Q: The target is an anti-sigma-factor antagonist from Actinomycetes, possibly one domain of a longer protein: MNSTPSPREPRPRALPDCALLTLPPEIDLGNADDLLAMVVRTLAVEAEYPQVVVLDLTATDFMDSQGVRFVSTLRTRLPATTELRLATAPHGLVARVLRLSGLRRDVPVYDDLLEAVAGRSYVVG
The starting design is an antibody Fv, with one heavy and one light variable domain: VH: EVKLVESGPELKKPGETVKISCKASGFTFTDFYINWVKQAPGKGLKWMGWIDADTGKPTYADDFKGRFAFSLETSASTAYLQINNLKNEDTATYFCARSGNTDGMLIYWGQGTTLTVSS VL: DIVMTQAPATLSVTPGDRVSLSCRASQSISVLLYWYQQKSHESPRLLLKYVVLPLSGIPSRFSGSGSGSDFTLTINSVEPEDVGMYYCQNYQNDRITFGGGTKLEIK

In silico complex, binder last:
């Protein structure tokens, strides 16, 4: 059993604590405010905010400007010590909306949920 | 400190009814779901369902639709599992466990209640 | 409904061994996959959440991997205190489903 990493592998480290929240198939004017309230309430029941919050949008098929506002508002409400990450289906409408909105400059977006949780791609920069 | 404390062991005969309690402390009871999990002797864990502590609405796994009822006493931060018309196969340890409403994660568990059903 | 199948049913090992416990879902699932340890006469203890994330206080010898329908819990150097049952669990469609469990024992 080989316990020593090769020179090409990164040294193992503890993954940051993470809260994962699965979002509904559609985010629009009809539910965006309620969804924001629910997410904020869910995160507030713990004594401390997690280091990472992942919004799972991989099953979300529709998102409009109210959905973009929901994400940006949530980012503003989270403490600076909490990183917000999004996961979307690749090549879908939600991924395109996020790209066109410019939100990706401030919030990392992943096309694989496990990578969003593990954060393997978020350190590219 | 989050705690779930279940009622003590039960010895019953077939056809009787049992009511197992799960008293919660250290958290806002109405913010969570209380799950029930069955473990027959020498067997694995089997999810029975949950109750939404805010609304009192139960959800039962398919195998537990019938003789099983979940209920609450919100003023006492207590959830209940009632099993009617007991059968020998109800002999098991019954756990309660807390989860949130979005990810089905069971961090906090009661100590388990052992139920023995025999003639 | 999703069926979670664990293999092997029993794993007999020597302290220091690296071991892998398999959990297979009957269809592709999300990352809502959890691993539990249950020692004799105790309640289950959550080890890993979201496939890969250990909870606070979990020894670093425990790690998780996999995606889709195939998941693995690895113990990279088994200690005698690791004896017990290990369960995987999925959450999907408002249903919690446990695997049948793997018993870990010392030779």
């Amino acid at each position: 059993m080989n316990s020593t990493p090769s020179p090409r592998e990164p040294r193992p480290r503890a993954l940051p604590d993470c809260a994962l929240l699965t979002l509904p198939p559609e985010i629009d004017l009809g539910n965006a405010d309620d969804l924001l309230a629910m997410v904020v309430r869910t995160l507030a029941v713990e004594a401390e905010y997690p280091q990472v919050v992942v919004l799972d949008l991989t099953a979300t098929d529709f998102m409009d400007s109210q959905g973009v506002r929901f994400v940006s508002t949530l980012r503003t409400r989270l403490p600076a010590t909490t990183e917000l990450r999004l996961a979307t289906a690749p090549h879908g409408l939600v991924a395109r909306v996020l790209r066109l909105s410019g939100l990706r400059r401030d919030v990392p977006v992943y096309d694989d949920l496990l990578e969003a949780v593990a954060g393997r791609s978020y350190v590219v920069g | 400190e989050v705690k779930l404390v279940e009622s003590g062991p039960e010895l019953k005969k077939p056809g009787e009814t049992v009511k197992i309690s799960c008293k919660a402390s250290g958290f806002t009871f109405t913010d969570f779901y209380i799950n029930w999990v069955k473990q027959a002797p020498g067997k694995g864990l089997k999810w029975m369902g949950w109750i939404d502590a805010d609304t009192g609405k139960p959800t039962y796994a398919d195998d537990f639709k019938g003789r099983f009822a979940f209920s609450l006493e919100t003023s006492a931060s207590t959830a209940y599992l009632q099993i009617n018309n007991l059968k020998n196969e109800d002999t098991a340890t019954y756990f309660c466990a807390r989860s949130g409403n979005t990810d089905g994660m069971l961090i906090y568990w009661g100590q388990g209640t052992t139920l023995t059903v025999s003639s | 409904d999703i069926v979670m199948t664990q293999a092997p049913a029993t794993l007999s090992v020597t302290p220091g061994d690296r071991v892998s416990l398999s959990c297979r879902a009957s269809q592709s699932i999300s990352v809502l996959l959890y691993w539990y340890q249950q020692k004799s006469h105790e309640s289950p203890r959550l080890l890993l959440k979201y496939v890969v994330l250990p909870l606070s206080g979990i020894p670093s010898r425990f790690s998780g991997s996999g995606s889709g329908s195939d998941f693995t819990l690895t113990i990279n150097s088994v200690e005698p205190e690791d004896v017990g049952m290990y369960y995987c669990q999925n959450y999907q469609n408002d249903r919690i489903t446990f695997g049948g469990g793997t018993k870990l024992e010392i030779k």
How does it sit on the target?

A: Residues are numbered sequentially along each chain. The light chain covers a mostly nonpolar patch. Y50 is central, lying against the target's C18, A19, L20 and V117, with a side-chain H-bond to the backbone of L20. L53 touches L15, C18 and V117, V52 reaches L15 and L114, and V31 meets L113 and L114. K49 forms a salt bridge with D17 and an H-bond to the backbone of C18. The heavy chain works at a more charged edge: D31 pairs with R41, R98 pairs with E46, and F32 rests on V45. The structures are modelled, and every effect on binding reported here comes from a computed interface score, not from an experiment.

Q: The first step makes three changes to this reference: heavy-chain T102D, light-chain S30Q and light-chain K49R. How does the design fare?

A: It is far less likely to bind, by the model, so the reference stays. Heavy-chain T102 lightly touches the target's L20 and L21, and light-chain S30 grazes D56 and L113. The variant can't be placed with confidence, so it has no new contacts to compare. Since K49R keeps the positive charge near D17, a plausible cause is the acid that T102D puts beside two leucines, though the three changes are not separated.

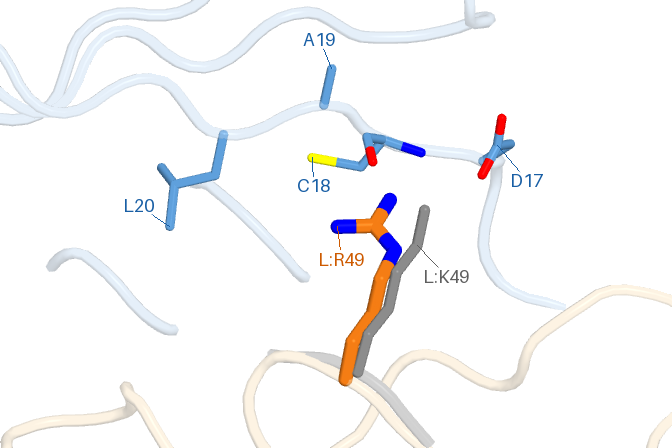
Light-chain K49R laid onto the earlier design's pose, with the old side chain gray, the new one orange and the target's D17, C18, A19 and L20 blue. The close-ups each come from a single predicted structure, whose polar contacts are dashed; some don't hold up in repeat predictions, and the text doesn't count them.

Q: Next come three light-chain changes together: V31N, Y50W and L53N. What does the model say?

A: The design is far less likely to bind, by the model, and the reference is unchanged. All three residues lie on nonpolar parts of the target: V31 on L113 and L114, Y50 on the C18 to L20 strand and V117, L53 on L15, C18 and V117. No trustworthy placement emerges for the variant. Two asparagines probably suit such greasy surroundings poorly; the share due to the larger tryptophan is unknown.

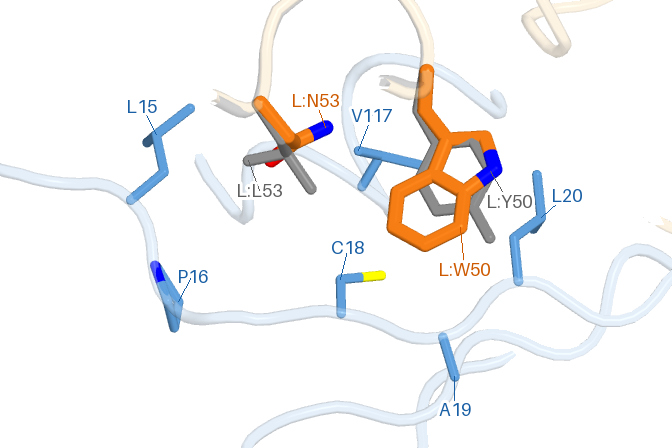
Light-chain Y50W and L53N laid onto the earlier design's pose, near the target's L15, P16, C18, A19, L20 and V117.

Q: What about heavy-chain F32Y with light-chain S30T?

A: By the model, this pair is less likely to bind than the reference, which stays in place. Heavy-chain Y32 still rests on the target's V45 and even adds an H-bond to E46. Light-chain T30 loses the faint touches that S30 had on D56 and L113. The contacts do not explain the drop, since the visible gain at position 32 is larger than the visible loss at position 30.

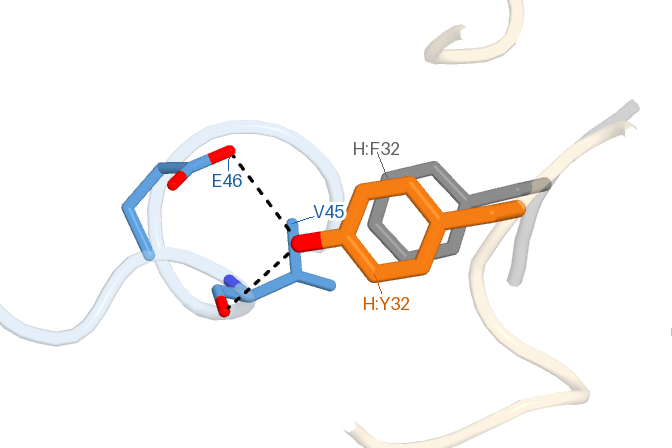
Heavy-chain F32Y beside the target's V45 and E46.

Q: The fourth step pairs light-chain Y50N with light-chain V51Y. How does that turn out?

A: A far weaker prospect: the design is much less likely to bind, by the model, and is not carried forward. Y50 supplies broad packing on the target's C18, A19, L20 and V117, while V51 only brushes L114. The variant has no reliable pose. Asparagine is smaller and more polar than tyrosine, so it probably cannot replace that nonpolar contact, although V51Y may also contribute.

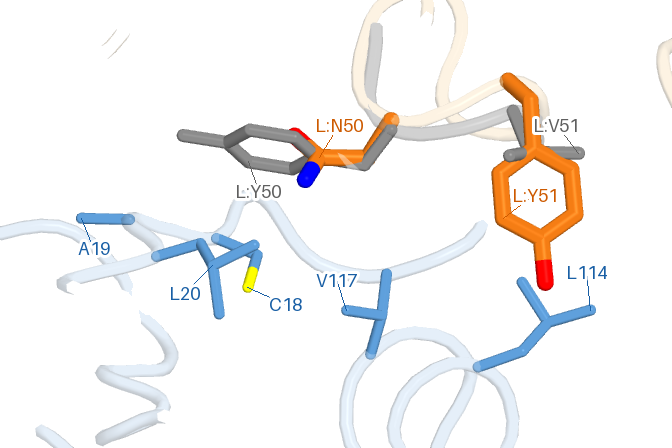
Light-chain Y50N and V51Y laid onto the earlier design's pose, near the target's C18, A19, L20, L114 and V117.

Q: And heavy-chain D31T together with light-chain L53T?

A: Again the design is far less likely to bind, by the model, and the reference holds. Heavy-chain D31 forms a salt bridge with the target's R41 and touches V45; light-chain L53 packs against L15, C18 and V117. The model gives no dependable position for either threonine. Threonine carries no charge to pair with R41, which may account for part of the loss, but the two changes are not tested apart.

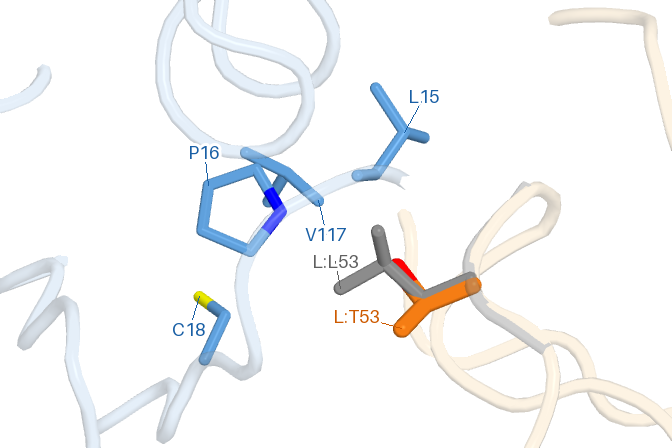
Light-chain L53T laid onto the earlier design's pose, near the target's L15, P16, C18 and V117.

Q: The sixth step is heavy-chain T102Y with light-chain S30T. What follows?

A: This design is more likely to bind, by the model, and becomes the new reference, carrying both changes. Where heavy-chain T102 made only slight contact with the target's L20 and L21, Y102 packs on both and also on T42. Light-chain T30 has no steady contact. The larger aromatic side chain is the likelier source of the gain, though S30T is never tried alone.

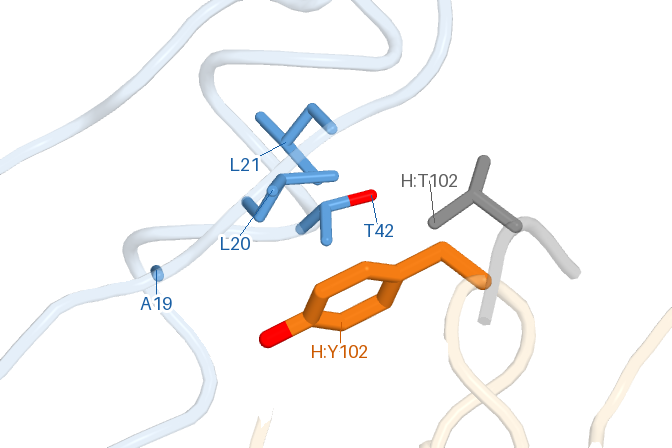
Heavy-chain T102Y near the target's A19, L20, L21 and T42.

Q: Onto that reference go heavy-chain F32L, light-chain K49Y and light-chain Y50F. How do they do?

A: The design is more likely to bind, by the model, and all three changes are carried forward. Light-chain Y49 gives up the salt bridge with the target's D17 but packs on P16 and C18, with H-bonds to the backbone of D17 and C18. F50 keeps all of Y50's packing and loses its H-bond to L20, while heavy-chain L32 stays on V45. The pose also shifts: heavy-chain M105 now reaches P16, and light-chain L53 leaves L15. Added nonpolar contact around P16 may help, but no single change can be credited.

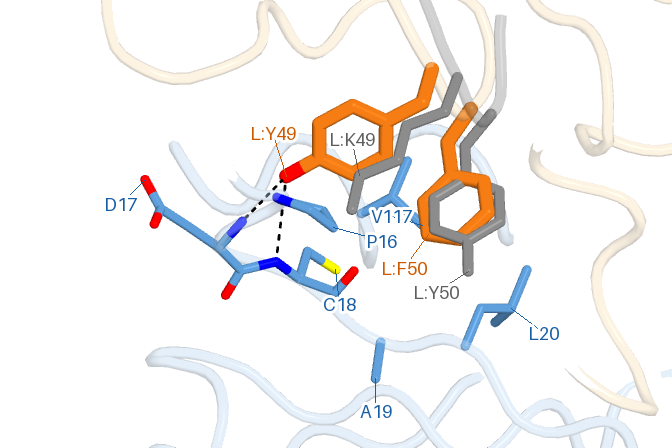
Light-chain Y50F and K49Y near the target's P16, D17, C18, A19, L20 and V117.

Q: Now three light-chain changes: L32F, Y49R and L55Y. What is the result?

A: By the model, the design is far less likely to bind, and the reference remains. L32 only grazes the target's L20, but Y49 is well engaged with P16, D17 and C18, and L55 packs on A14, L15 and P16. None of the replacements has a pose worth reading. Y49R gives up an aromatic surface next to P16, a possible factor that cannot be separated from the other two changes.

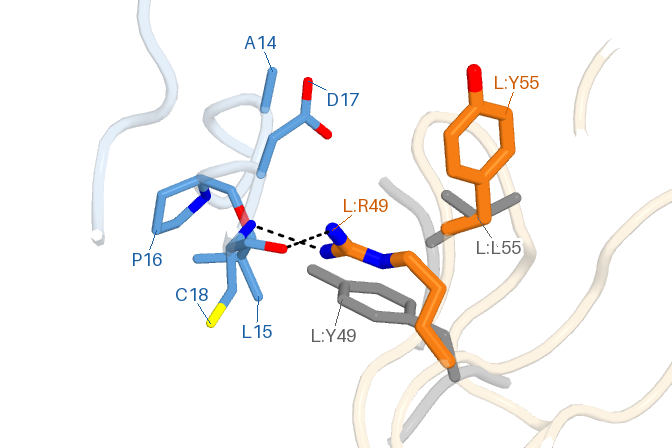
Light-chain Y49R and L55Y near the target's A14, L15, P16, D17 and C18.

Q: What if heavy-chain Y102L is combined with light-chain Y49K and F50Y, the last two restoring the starting residues?

A: The design is far less likely to bind, by the model, so it is set aside. Much of the starting light-chain contact returns: K49 pairs with the target's D17, and Y50 regains its H-bond to the backbone of L20. Heavy-chain L102 touches L21, M38 and T42. The pose shifts, however, and heavy-chain M105 and I107 both leave P16, while light-chain L55 leaves A14. That lost nonpolar contact probably outweighs the recovered polar contacts.

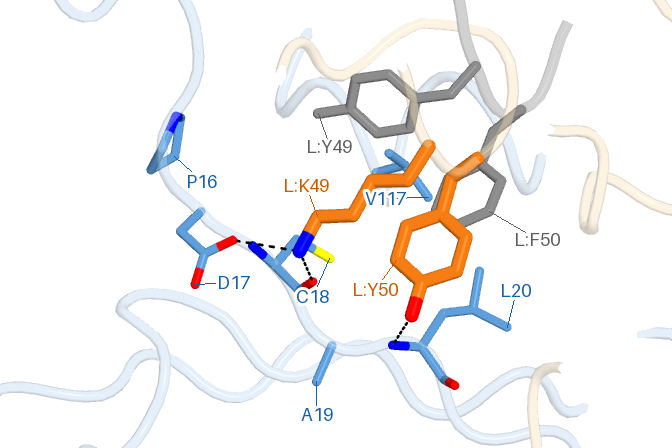
Light-chain F50Y and Y49K near the target's P16, D17, C18, A19, L20 and V117.

Q: The tenth step changes only the heavy chain, with D31E and Y102I. Where does it land?

A: It is about as likely to bind as the reference, by the model, so the reference is kept. E31 preserves the salt bridge with the target's R41 and adds contact with V45. I102 swaps Y102's contacts with M38 and T42 for packing on L21. Aspartate and glutamate carry the same charge, which fits the small effect.

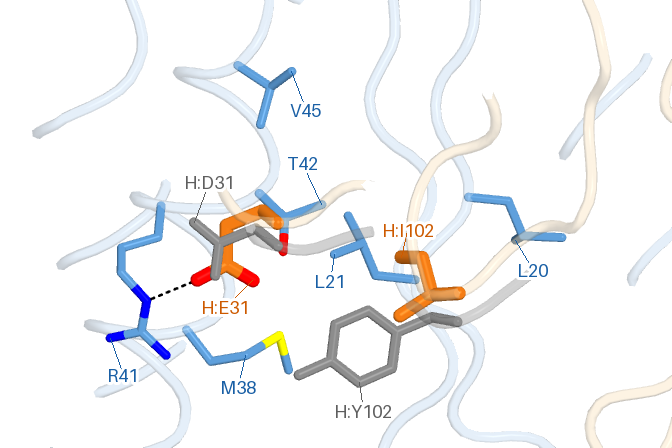
Heavy-chain D31E and Y102I near the target's L20, L21, M38, R41, T42 and V45.

Q: And light-chain F50M with light-chain L55P?

A: Far less likely to bind, by the model; the reference does not move. M50 still touches the target's L20 and V117 but loses C18 and A19. P55 keeps A14 and L15 but loses P16. Both positions stay nonpolar, so the likely problem is reduced contact rather than polarity.

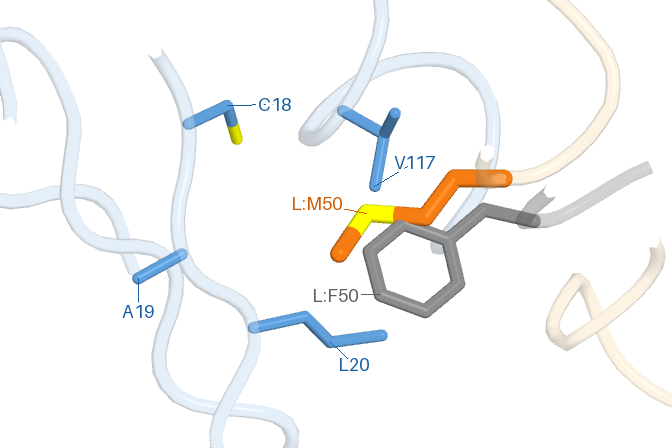
Light-chain F50M near the target's C18, A19, L20 and V117.

Q: Next are light-chain V52A, L53Y and S56N. How does the model rank them?

A: The trio is far less likely to bind, by the model, and is not kept. In the reference, V52 packs on the target's L114, L53 on C18 and V117, and S56 lightly touches A14 and L15. The variant's placement is too uncertain to interpret. Alanine offers less nonpolar surface than valine, which may matter, but the changes come as a group.

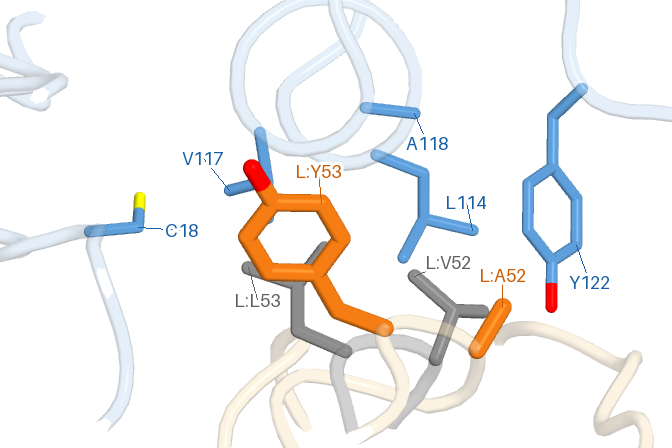
Light-chain L53Y and V52A near the target's C18, L114, V117, A118 and Y122.

Q: What of heavy-chain Y102F and I107K with light-chain S56R?

A: This design is far less likely to bind, by the model, and the reference stands. Heavy-chain F102 no longer holds the target's M38 and T42, and K107 loses P16. Light-chain R56 gains packing on A14 and a salt bridge with D17, yet the overall prediction still falls sharply. A charged lysine probably suits the nonpolar P16 less well than isoleucine.

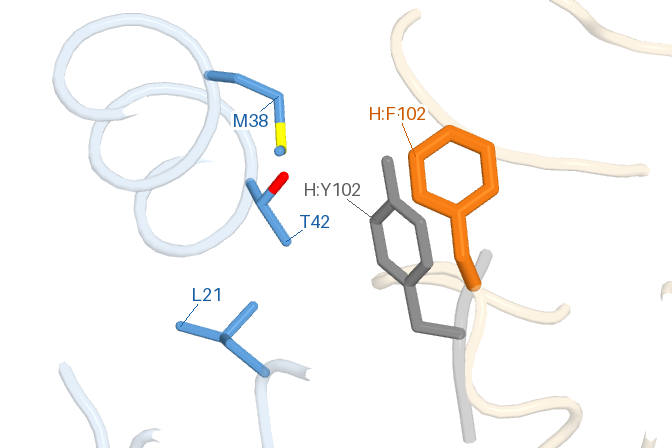
Heavy-chain Y102F near the target's L21, M38 and T42.

Q: Then heavy-chain I107M with light-chain Y49D?

A: By the model, the pair is far less likely to bind, so the reference is retained. Heavy-chain I107 packs on the target's P16, and light-chain Y49 engages P16, D17 and C18. Neither replacement can be positioned with confidence. Y49D places an acid near the target's own acid, D17, where repulsion is a reasonable suspicion.

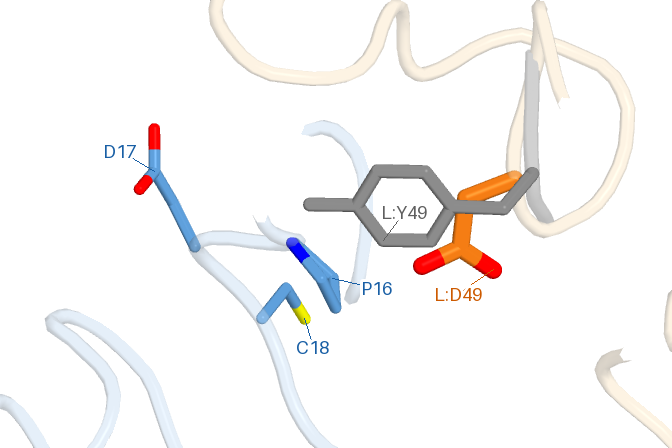
Light-chain Y49D laid onto the earlier design's pose, near the target's P16, D17 and C18.

Q: Which design stands at the end?

A: The best is the reference from the seventh step, with heavy-chain F32L and T102Y and light-chain S30T, K49Y and Y50F. It is far more likely to bind than the starting design, by the model, and its predicted interface is held with moderate confidence. Its sequences are: VH: EVKLVESGPELKKPGETVKISCKASGFTFTDLYINWVKQAPGKGLKWMGWIDADTGKPTYADDFKGRFAFSLETSASTAYLQINNLKNEDTATYFCARSGNYDGMLIYWGQGTTLTVSS VL: DIVMTQAPATLSVTPGDRVSLSCRASQSITVLLYWYQQKSHESPRLLLYFVVLPLSGIPSRFSGSGSGSDFTLTINSVEPEDVGMYYCQNYQNDRITFGGGTKLEIK

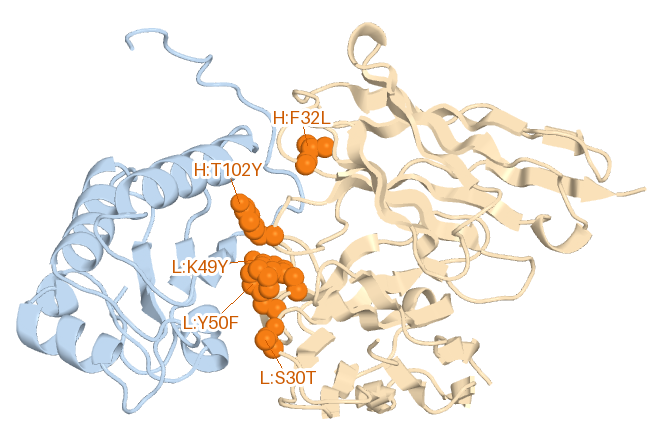
The whole final complex, with the target pale blue, the binder pale orange and the side chains that differ from the start shown as orange spheres.

Q: What does this target want from a binder?

A: The predictions favor a nonpolar light-chain surface over the target's L15 to L20 stretch and its L113 to V117 helix. Light-chain position 50 favors an aromatic ring: F is in the best design and Y serves the start, while W, N and M all appear in sharply weaker groups. Position 53 favors L over N, T or Y, and position 55 favors L over Y or P. V is the safer choice at 31 and 52. At 49, Y is favored; K works in the starting design, while R and D appear only in groups that fall.

On the heavy chain, position 31 favors an acid facing the target's R41, with D and E about equal. Position 102 favors Y, and I looks tolerable, but D, L and F all sit in much weaker combinations. Position 107 favors I near P16, over K or M. At 32, L and F both appear in workable designs, while Y comes with a decline.

The main things to avoid are polar or charged side chains facing the nonpolar patch, and trading broad packing for one new polar contact. Most changes were tested in groups, so these preferences are leads, not isolated effects.